# Reading a Charged Patch with Hydrophobic Gaps: A Helical Minibinder on an Aldolase/Adducin-Type Domain

The target is a class II aldolase/adducin N-terminal domain-containing protein from Thermoproteaceae. The binder is a 66-residue helical minibinder.

Target sequence: MNSVENRRLLVKYFKLSHDVGLNTLMGGNMSVRINDIILITPSNFSKLELREDDVIEININGEVVRGNRKPSSEWRMHVEIYKRTKYNVVFHAHPPNVLALSNSGIELDKSFSELKSYSRGVGTVPYIEPGTPELANEVAKRIEEGNDLVILEKHGAVAVGSTIEEAFNKMEVLDMVAYVTLNTKR

Starting template: GPTEDEYYDLFQDFADDVDDLVGDNPSARQRRLFTQSEDTFLRLMYDGASGAEVLAALADFAERIR

The predicted pose of the binder on its target:
């Protein structure tokens, strides 16, 4: 088992999320599951400073196995999804168009071809305090219902996938469809 | 010094050699040593170690894993 390449990919795509405007410098979190090992981004850590050795290994119970940093404050959400689904990646971001759409009261237009092509479904969770078991449970529930994207009202969104690239693409598609929805309302 | 890709190529060659050595069921000692090799590699890469320094460290881990 080679964690070094998965650490490289995780850091690459998590930094990319800032570069493309899906996350602020400090925001969001991402993890990948490899068998019984979960690699997760650190809490409260600048993406400009992020290195492969800053990524933390936790077990399915959220206990740190390897690493010198605190895992993401959303680790409960990540492990809950992994306990209840077969996905290998959890990507949480703060996509600006999704947030704007959510706050506007306008419903996401799920009929767009790009969303149908890349997503199994989009769920929504009302605002729940970040980092709590309650948020983790509600997000995991939406995914168990068949969604691979979940909008977190007043907070952000979650994408799940089999690979980091897949989960990342889903998040980009969600934000693009949110942008289109906002800008094409009658 | 080595590029980022060159560093990772060095580690991948080592990881392949270890896979050949230990097979599908490495011992707890072998798994622990491999984990230490990953940590050592990342530290050396970020410290800007030469390719020779990295190869020497990985060769030492390969012998200890044997």
């Amino acid at each position: 088992m080679n964690s070094v390449e998965n650490r490289r990919l995780l850091v690459k795509y998590f930094k990319l999320s800032h570069d493309v405007g899906l996350n602020t410098l400090m925001g969001g979190n991402m993890s990948v599951r490899i068998n019984d090992i979960i690699l997760i981004t650190p809490s409260n850590f600048s993406k400009l400073e992020l290195r492969e050795d800053d990524v933390i290994e936790i077990n399915i119970n959220g206990e740190v196995v390897r690493g010198n940093r605190k895992p993401s404050s959303e680790w409960r959400m990540h492990v809950e999804i992994y306990k209840r689904t077969k996905y290998n990646v959890v990507f949480h971001a703060h996509p600006p168009n999704v947030l704007a759409l959510s706050n506007s009261g306008i419903e996401l237009d799920k009929s767009f071809s790009e969303l149908k092509s890349y997503s199994r479904g989009v769920g929504t969770v009302p605002y729940i305090e970040p980092g709590t078991p309650e948020l983790a449970n509600e997000v995991a529930k939406r995914i168990e219902e068949g969604n691979d994207l979940v909008i977190l009202e007043k907070h952000g969104a979650v994408a799940v996938g089999s690979t980091i690239e897949e989960a990342f693409n889903k998040m980009e598609v969600l934000d693009m469809v949110a942008y289109v929805t906002l800008n094409t309302k009658r | 010094g080595p590029t980022e890709d060159e560093y990772y190529d060095l580690f991948q060659d080592f990881a392949d050699d270890v896979d050949d050595l230990v097979g599908d069921n490495p011992s707890a000692r072998q798994r622990r040593l491999f984990t230490q090799s990953e940590d050592t590699f990342l530290r050396l890469m970020y410290d800007g170690a030469s390719g020779a320094e990295v190869l020497a460290a990985l060769a030492d881990f390969a012998e200890r894993i044997r």

The site is a mosaic of charge. Arg7, Arg8, Arg51 and Arg66 of the target are basic, while Glu52, Asp53 and Glu57 are acidic, and they sit close together. Between them lie small greasy or polar spots: Met1, Asn2, Ser3 and Val4. A binder must place each charge beside its opposite, keep it away from its like, and still bury enough nonpolar surface.

The starting template does this with two helices. On helix 1, Glu4 and Asp5 pair with target Arg8, Tyr8 reaches Glu52, and Phe11 covers Asn2 and Val4. On helix 2, Glu38 and Asp39 pair with Arg66, Phe41 meets Val4, and Leu42 and Tyr46 lie over the Arg51 to Asp53 stretch.

Structures and outcomes here are computed, not measured: each edit's effect is inferred from how favorably a structure prediction model rates the interface. Each candidate is compared with the template, the best design so far.

## Tyr8 to Ile with Leu42 to Lys

This candidate changes one residue on each binding helix, and the modelled interaction gets much weaker. The template is kept. Tyr8 lies against target Val4 and Arg8 and hydrogen-bonds to Glu52; Leu42 covers Glu52 and Asp53. With both edits, the model no longer settles on a reliable docking, so there are no new contacts to compare. Ile cannot replace the hydrogen bond to Glu52, which may contribute, but the pair does not show which edit matters more.

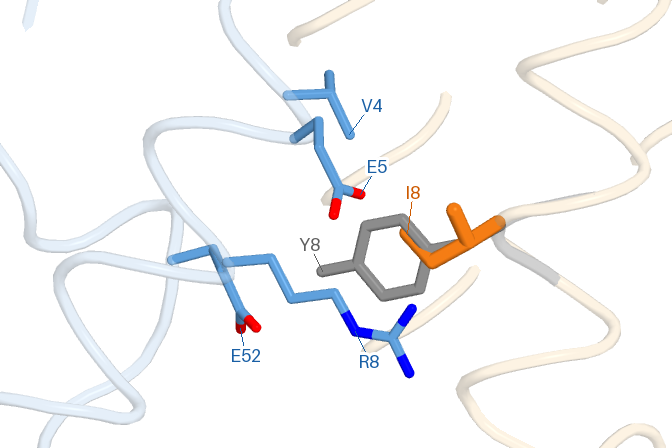
Tyr8 to Ile, laid onto the earlier design's pose, near target Val4, Arg8 and Glu52; the old side chain is gray, the new one orange and the target blue. Only one of the repeated predictions is pictured each time, with dashes for its possible hydrogen bonds; the description keeps to bonds found in a majority of the models.

## Tyr46 to Asp

Here a single aromatic residue on helix 2 becomes a short acid. The modelled interaction is much weaker, and the template stands. Tyr46 rests on target Arg51 and hydrogen-bonds to Glu52. Asp46 leaves the model without a dependable placement. A likely reason is that Asp lacks the ring and brings negative charge toward Glu52 and Asp53.

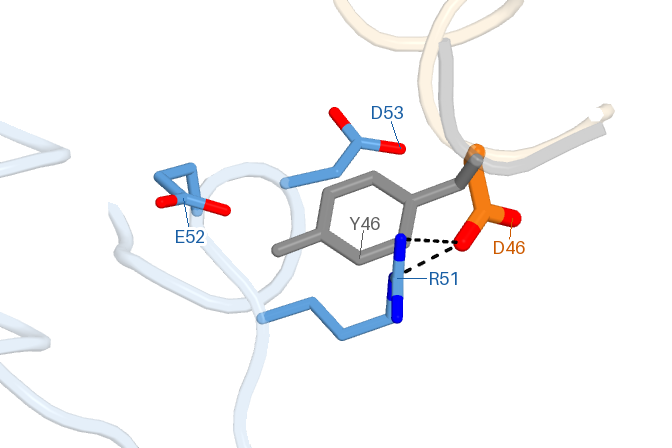
Tyr46 to Asp, with target Arg51, Glu52 and Asp53.

## Asp5 to Trp with Leu42 to Asn

One edit removes a charge on helix 1, and the other makes a nonpolar side chain on helix 2 polar. Together they leave the modelled interaction much weaker, so neither is carried forward. In the template, Asp5 forms a salt bridge with target Arg8, and Leu42 covers Glu52 and Asp53. No trustworthy docked arrangement emerges for the candidate. Trp cannot supply the charge that Asp5 offers Arg8, a plausible cost, though the effects of the two edits cannot be separated.

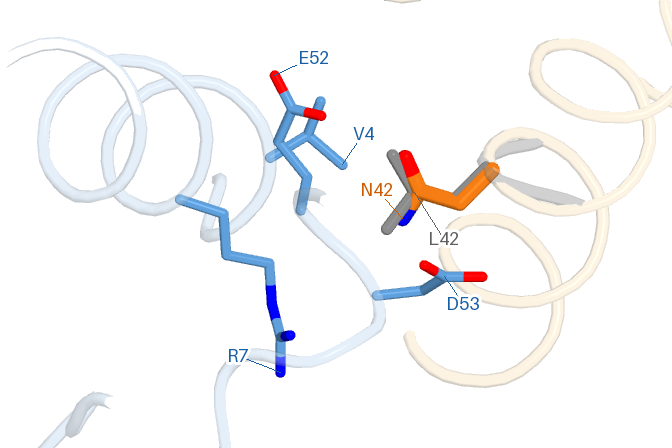
Leu42 to Asn, laid onto the earlier design's pose, near target Val4, Arg7, Glu52 and Asp53.

## Thr35 to Arg with Leu42 to Phe

Both edits enlarge side chains on helix 2. The modelled interaction gets stronger, and this candidate becomes the new template, carrying Arg35 and Phe42 forward. Thr35 lies against target Arg66 and hydrogen-bonds to it through its own backbone. Arg35 keeps both contacts and adds a salt bridge with Glu57. Leu42 covers Glu52 and Asp53; Phe42 covers these and also reaches Val4 and Arg7. The added charge pair and the broader aromatic surface both suit this mixed patch and may both help, but their shares are unknown.

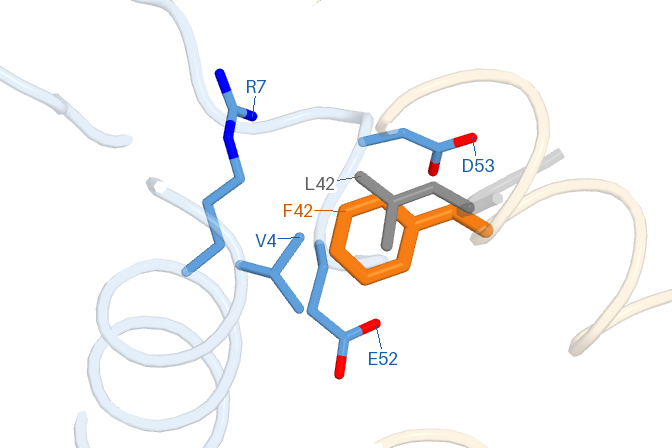
Leu42 to Phe, with target Val4, Arg7, Glu52 and Asp53.

## Val22 to Ala with Glu38 to Phe

The first edit trims a residue at the edge of the interface, and the second replaces an acid at its center. The modelled interaction becomes much weaker, and the template is unchanged. Val22 makes only marginal contact with target Met1. Glu38 does far more: it forms a salt bridge with Arg66, hydrogen-bonds to Ser3's side chain and backbone, and lies against Val4. The candidate has no reliable docking. Phe can neither pair with Arg66 nor form those hydrogen bonds, which probably matters, although Val22 changed too.

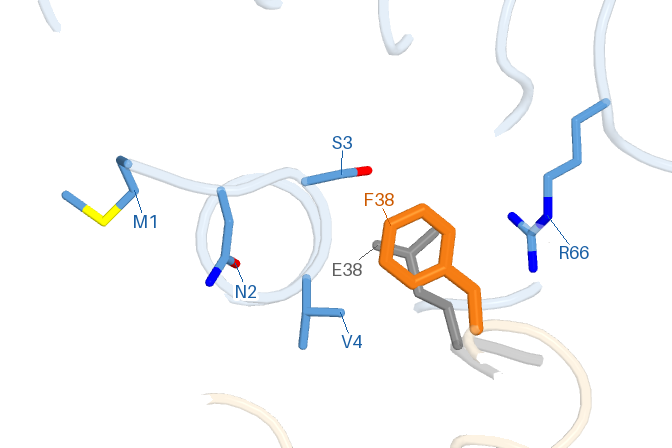
Glu38 to Phe, with target Met1, Asn2, Ser3, Val4 and Arg66.

## Tyr46 to Glu

This edit again puts an acid at position 46, now one carbon longer than Asp. The modelled interaction is much weaker, and Tyr46 stays. In the current template, Tyr46 lies against target Arg51 and Glu52 and hydrogen-bonds to Glu52. Glu46 still rests on Arg51 and even gains a salt bridge with it, but loses its contacts with Glu52. The new charge pair evidently does not compensate, perhaps because an acid is poorly suited to a position beside Glu52.

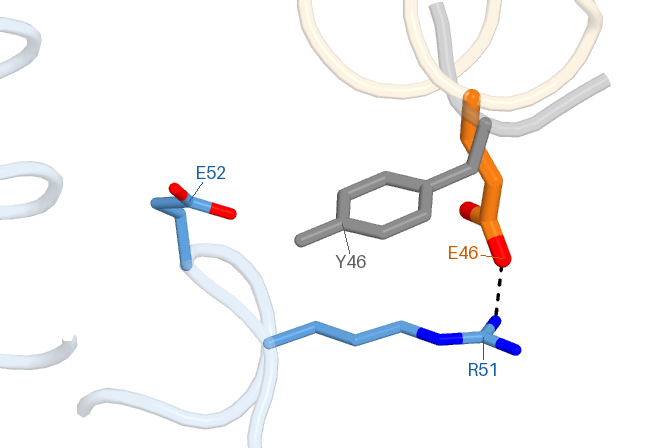
Tyr46 to Glu, with target Arg51 and Glu52.

## Glu4 to Val with Ile65 to Met

One edit removes a charge on helix 1; the other exchanges nonpolar residues on helix 3. The modelled interaction gets weaker, and the template remains. Glu4 lies against target Arg8 and forms a salt bridge with it, though its negative charge also sits near Glu52. Val4 of the binder keeps only a marginal contact with Arg8. Residue 65 has no steady contact with the target before or after. The contacts alone do not settle which edit is responsible.

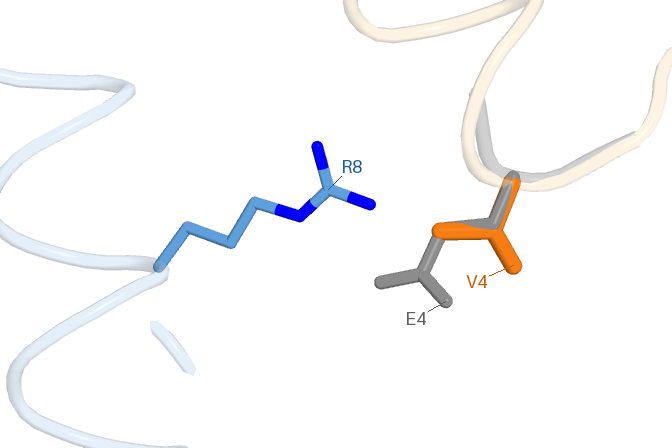
Glu4 to Val on the binder, with target Arg8.

## Glu4 to Arg

Here the charge at position 4 is reversed. The modelled interaction hardly changes, and the template is retained. Arg4 gives up the salt bridge and the packing against target Arg8, and it finds no steady partner instead. An Arg facing another Arg would be expected to turn away. Since losing these contacts costs so little here, their loss does not by itself explain the weaker result with Val4. What offsets it is not visible in the contacts.

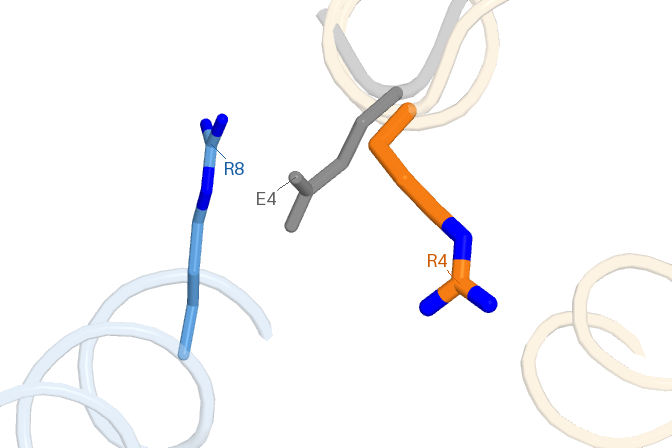
Glu4 to Arg, with target Arg8.

## Glu38 to Asp

This edit keeps the acid but shortens it by one carbon. The modelled interaction gets weaker, so Glu38 stays. Asp38 retains the salt bridge with target Arg66, the hydrogen bond to Ser3's side chain and the contact with Val4. It loses the hydrogen bond to Ser3's backbone and the packing against Arg66. Elsewhere, Glu4 loses Arg8, while Tyr46 gains contacts with Glu52's backbone and Asp53. The simplest inference is that Asp's shorter reach satisfies fewer partners at once.

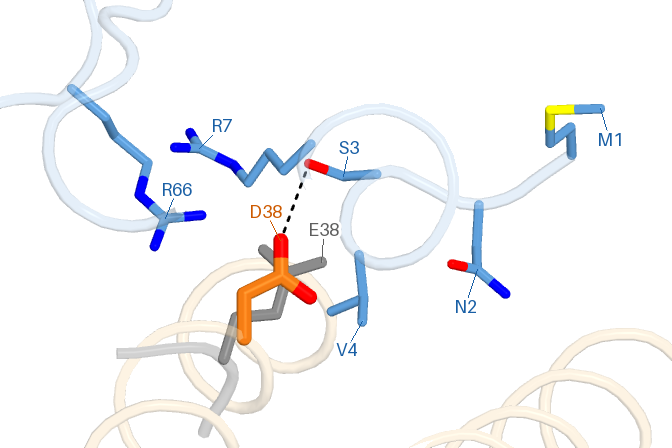
Glu38 to Asp, with target Ser3, Val4 and Arg66 among the residues shown.

## Glu4 to Trp with Met45 to His

An acid becomes a large aromatic on helix 1, and a nonpolar residue becomes His on helix 2. The modelled interaction is much weaker, and both edits are dropped. Trp4 lies against target Val4, Arg8 and Glu52, but the salt bridge with Arg8 is gone. Met45's slight contact with Glu52 also disappears. Nearby, Tyr8 loses its hydrogen bond to Glu52. Trp's bulk may disturb that neighbor, though the simultaneous change at position 45 leaves this uncertain.

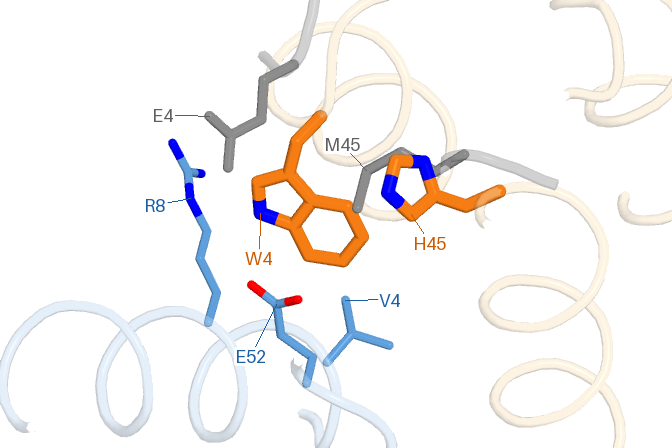
Glu4 to Trp and Met45 to His, with target Val4, Arg8 and Glu52.

## Leu10 to Met

This is an exchange of similar nonpolar side chains on helix 1. The modelled interaction stays about the same, and the template keeps Leu10. Neither residue has a steady contact with the target. With similar size and polarity and no direct partner, little change is unsurprising.

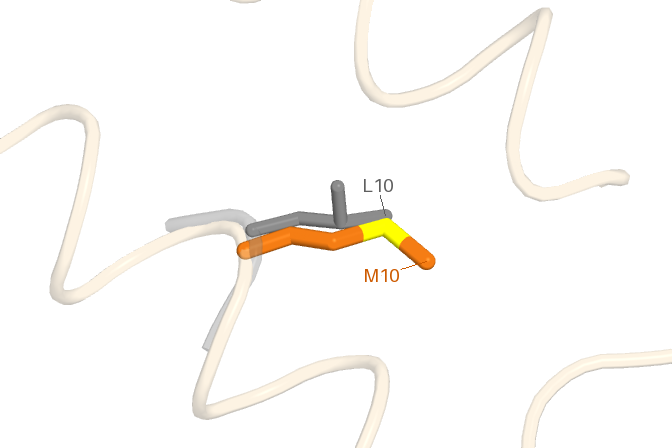
Leu10 to Met, with no target residue close enough to be drawn.

## Ala15 to Leu

A small residue on helix 1 becomes a larger one. The modelled interaction gets weaker, and Ala15 is kept. Both side chains lie against target Asn2, so the direct contact survives. Around it, though, Phe34 loses Asn2, Glu38 loses its hydrogen bond to Ser3's backbone, and Phe42 loses Asp53. The added bulk may crowd the close approach that these neighbors need.

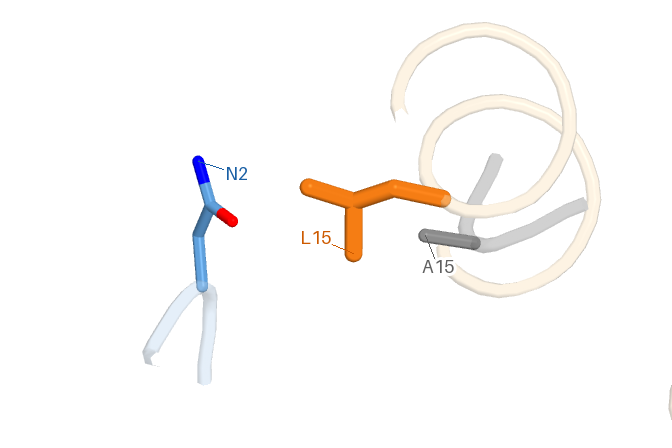
Ala15 to Leu, with target Asn2.

## Asp19 to Asn with Arg31 to Lys

One edit neutralizes an acid on helix 1, while the other keeps a positive charge on helix 2. The modelled interaction weakens, and the template is unchanged. Asp19 and Arg31 each make only slight contact with target Met1, and both contacts vanish. Tyr46 gains a hydrogen bond to Glu52's backbone. Such small differences do not clearly explain the result, and the edits are not separated.

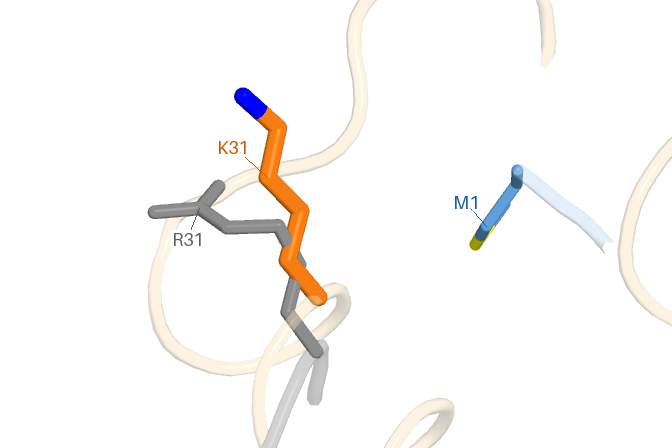
Arg31 to Lys, with target Met1.

## Glu38 to Gly with Phe42 to Val

Both edits cut back side chains on helix 2. The modelled interaction gets much weaker, and Glu38 and Phe42 remain. In the template, Glu38 serves target Ser3, Val4 and Arg66, while Phe42 covers Val4, Arg7, Glu52 and Asp53. The candidate gives no dependable docked arrangement. Gly has no side chain with which to pair or pack, and Val offers less surface than Phe; either loss could contribute.

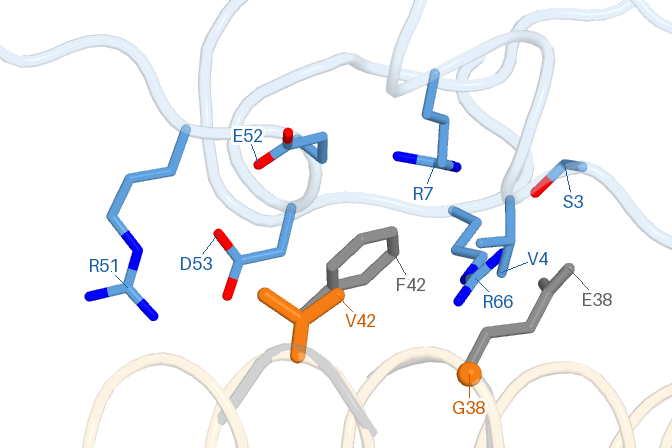
Glu38 to Gly and Phe42 to Val, laid onto the earlier design's pose, near target Ser3, Val4, Arg7, Glu52 and Arg66.

## Phe34 to Val

An aromatic residue on helix 2 becomes a smaller nonpolar one. The modelled interaction gets stronger, and Val34 joins Arg35 and Phe42 in the new template. Phe34 and Val34 both lie against target Met1 and Asn2. Glu38 now also packs against Asn2 and Ser3, and Tyr46 gains a hydrogen bond to Glu52's backbone, while Ala15 loses Asn2 and Phe42 loses Asp53. Less bulk at position 34 may let Glu38 sit closer to the target.

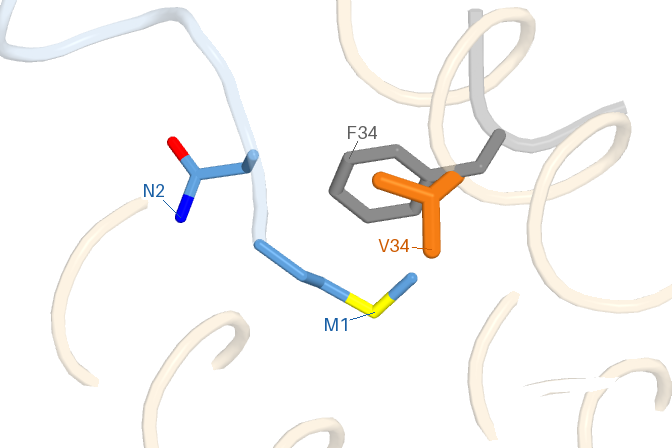
Phe34 to Val, with target Met1 and Asn2.

## Pro26 to Ser

This edit replaces a rigid loop residue with a small polar one. The modelled interaction is essentially unchanged, and the template keeps Pro26. Both residues rest against target Met1, so the direct contact offers no reason to expect a large difference.

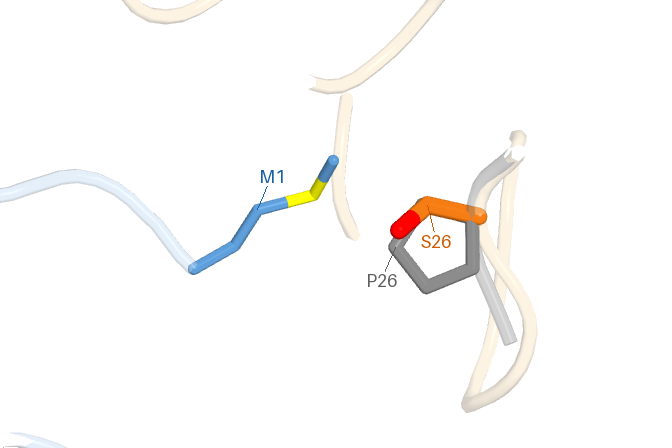
Pro26 to Ser, with target Met1.

## The best design and what this target wants

The overall best is the template with Phe34 to Val, Thr35 to Arg and Leu42 to Phe. Its modelled interaction is much stronger than that of the starting design.

Final design: GPTEDEYYDLFQDFADDVDDLVGDNPSARQRRLVRQSEDTFFRLMYDGASGAEVLAALADFAERIR

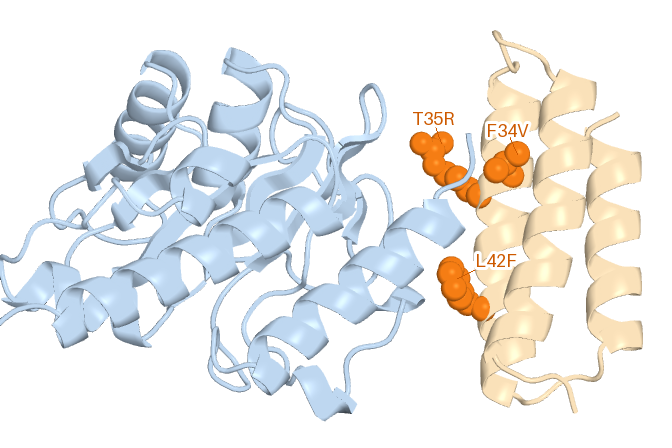
The whole final complex, with the target pale blue, the binder pale orange and the side chains that differ from the start shown as orange spheres.

The predictions favor a helix 2 that matches the target's charges without giving up nonpolar cover. Position 38 wants a Glu, long enough to serve Arg66 and both parts of Ser3; even Asp is predicted to be weaker. Position 46 wants Tyr beside Arg51 and Glu52, and both acids tried alone there fare much worse. Phe at 42 and Arg at 35 are favored as a pair, one spreading over Val4, Arg7 and Glu52, the other reaching Glu57. Their separate value remains open.

Near Met1 and Asn2, moderate size is favored: Val at 34 and Ala at 15. On helix 1, Tyr8 and Asp5 have sensible partners in Glu52 and Arg8, but each was changed only alongside Leu42, so their importance is likely rather than shown. Position 4 tolerates Arg, so its salt bridge looks dispensable in the model, whereas Trp there, tried together with an edit at 45, is not favored. Leu10 and Pro26 accept the single substitutions tried.

What to avoid, then, is an acid beside Glu52 at position 46, a shortened or uncharged side chain at 38, and added bulk at 15. A new salt bridge is not enough if it costs the contacts around it.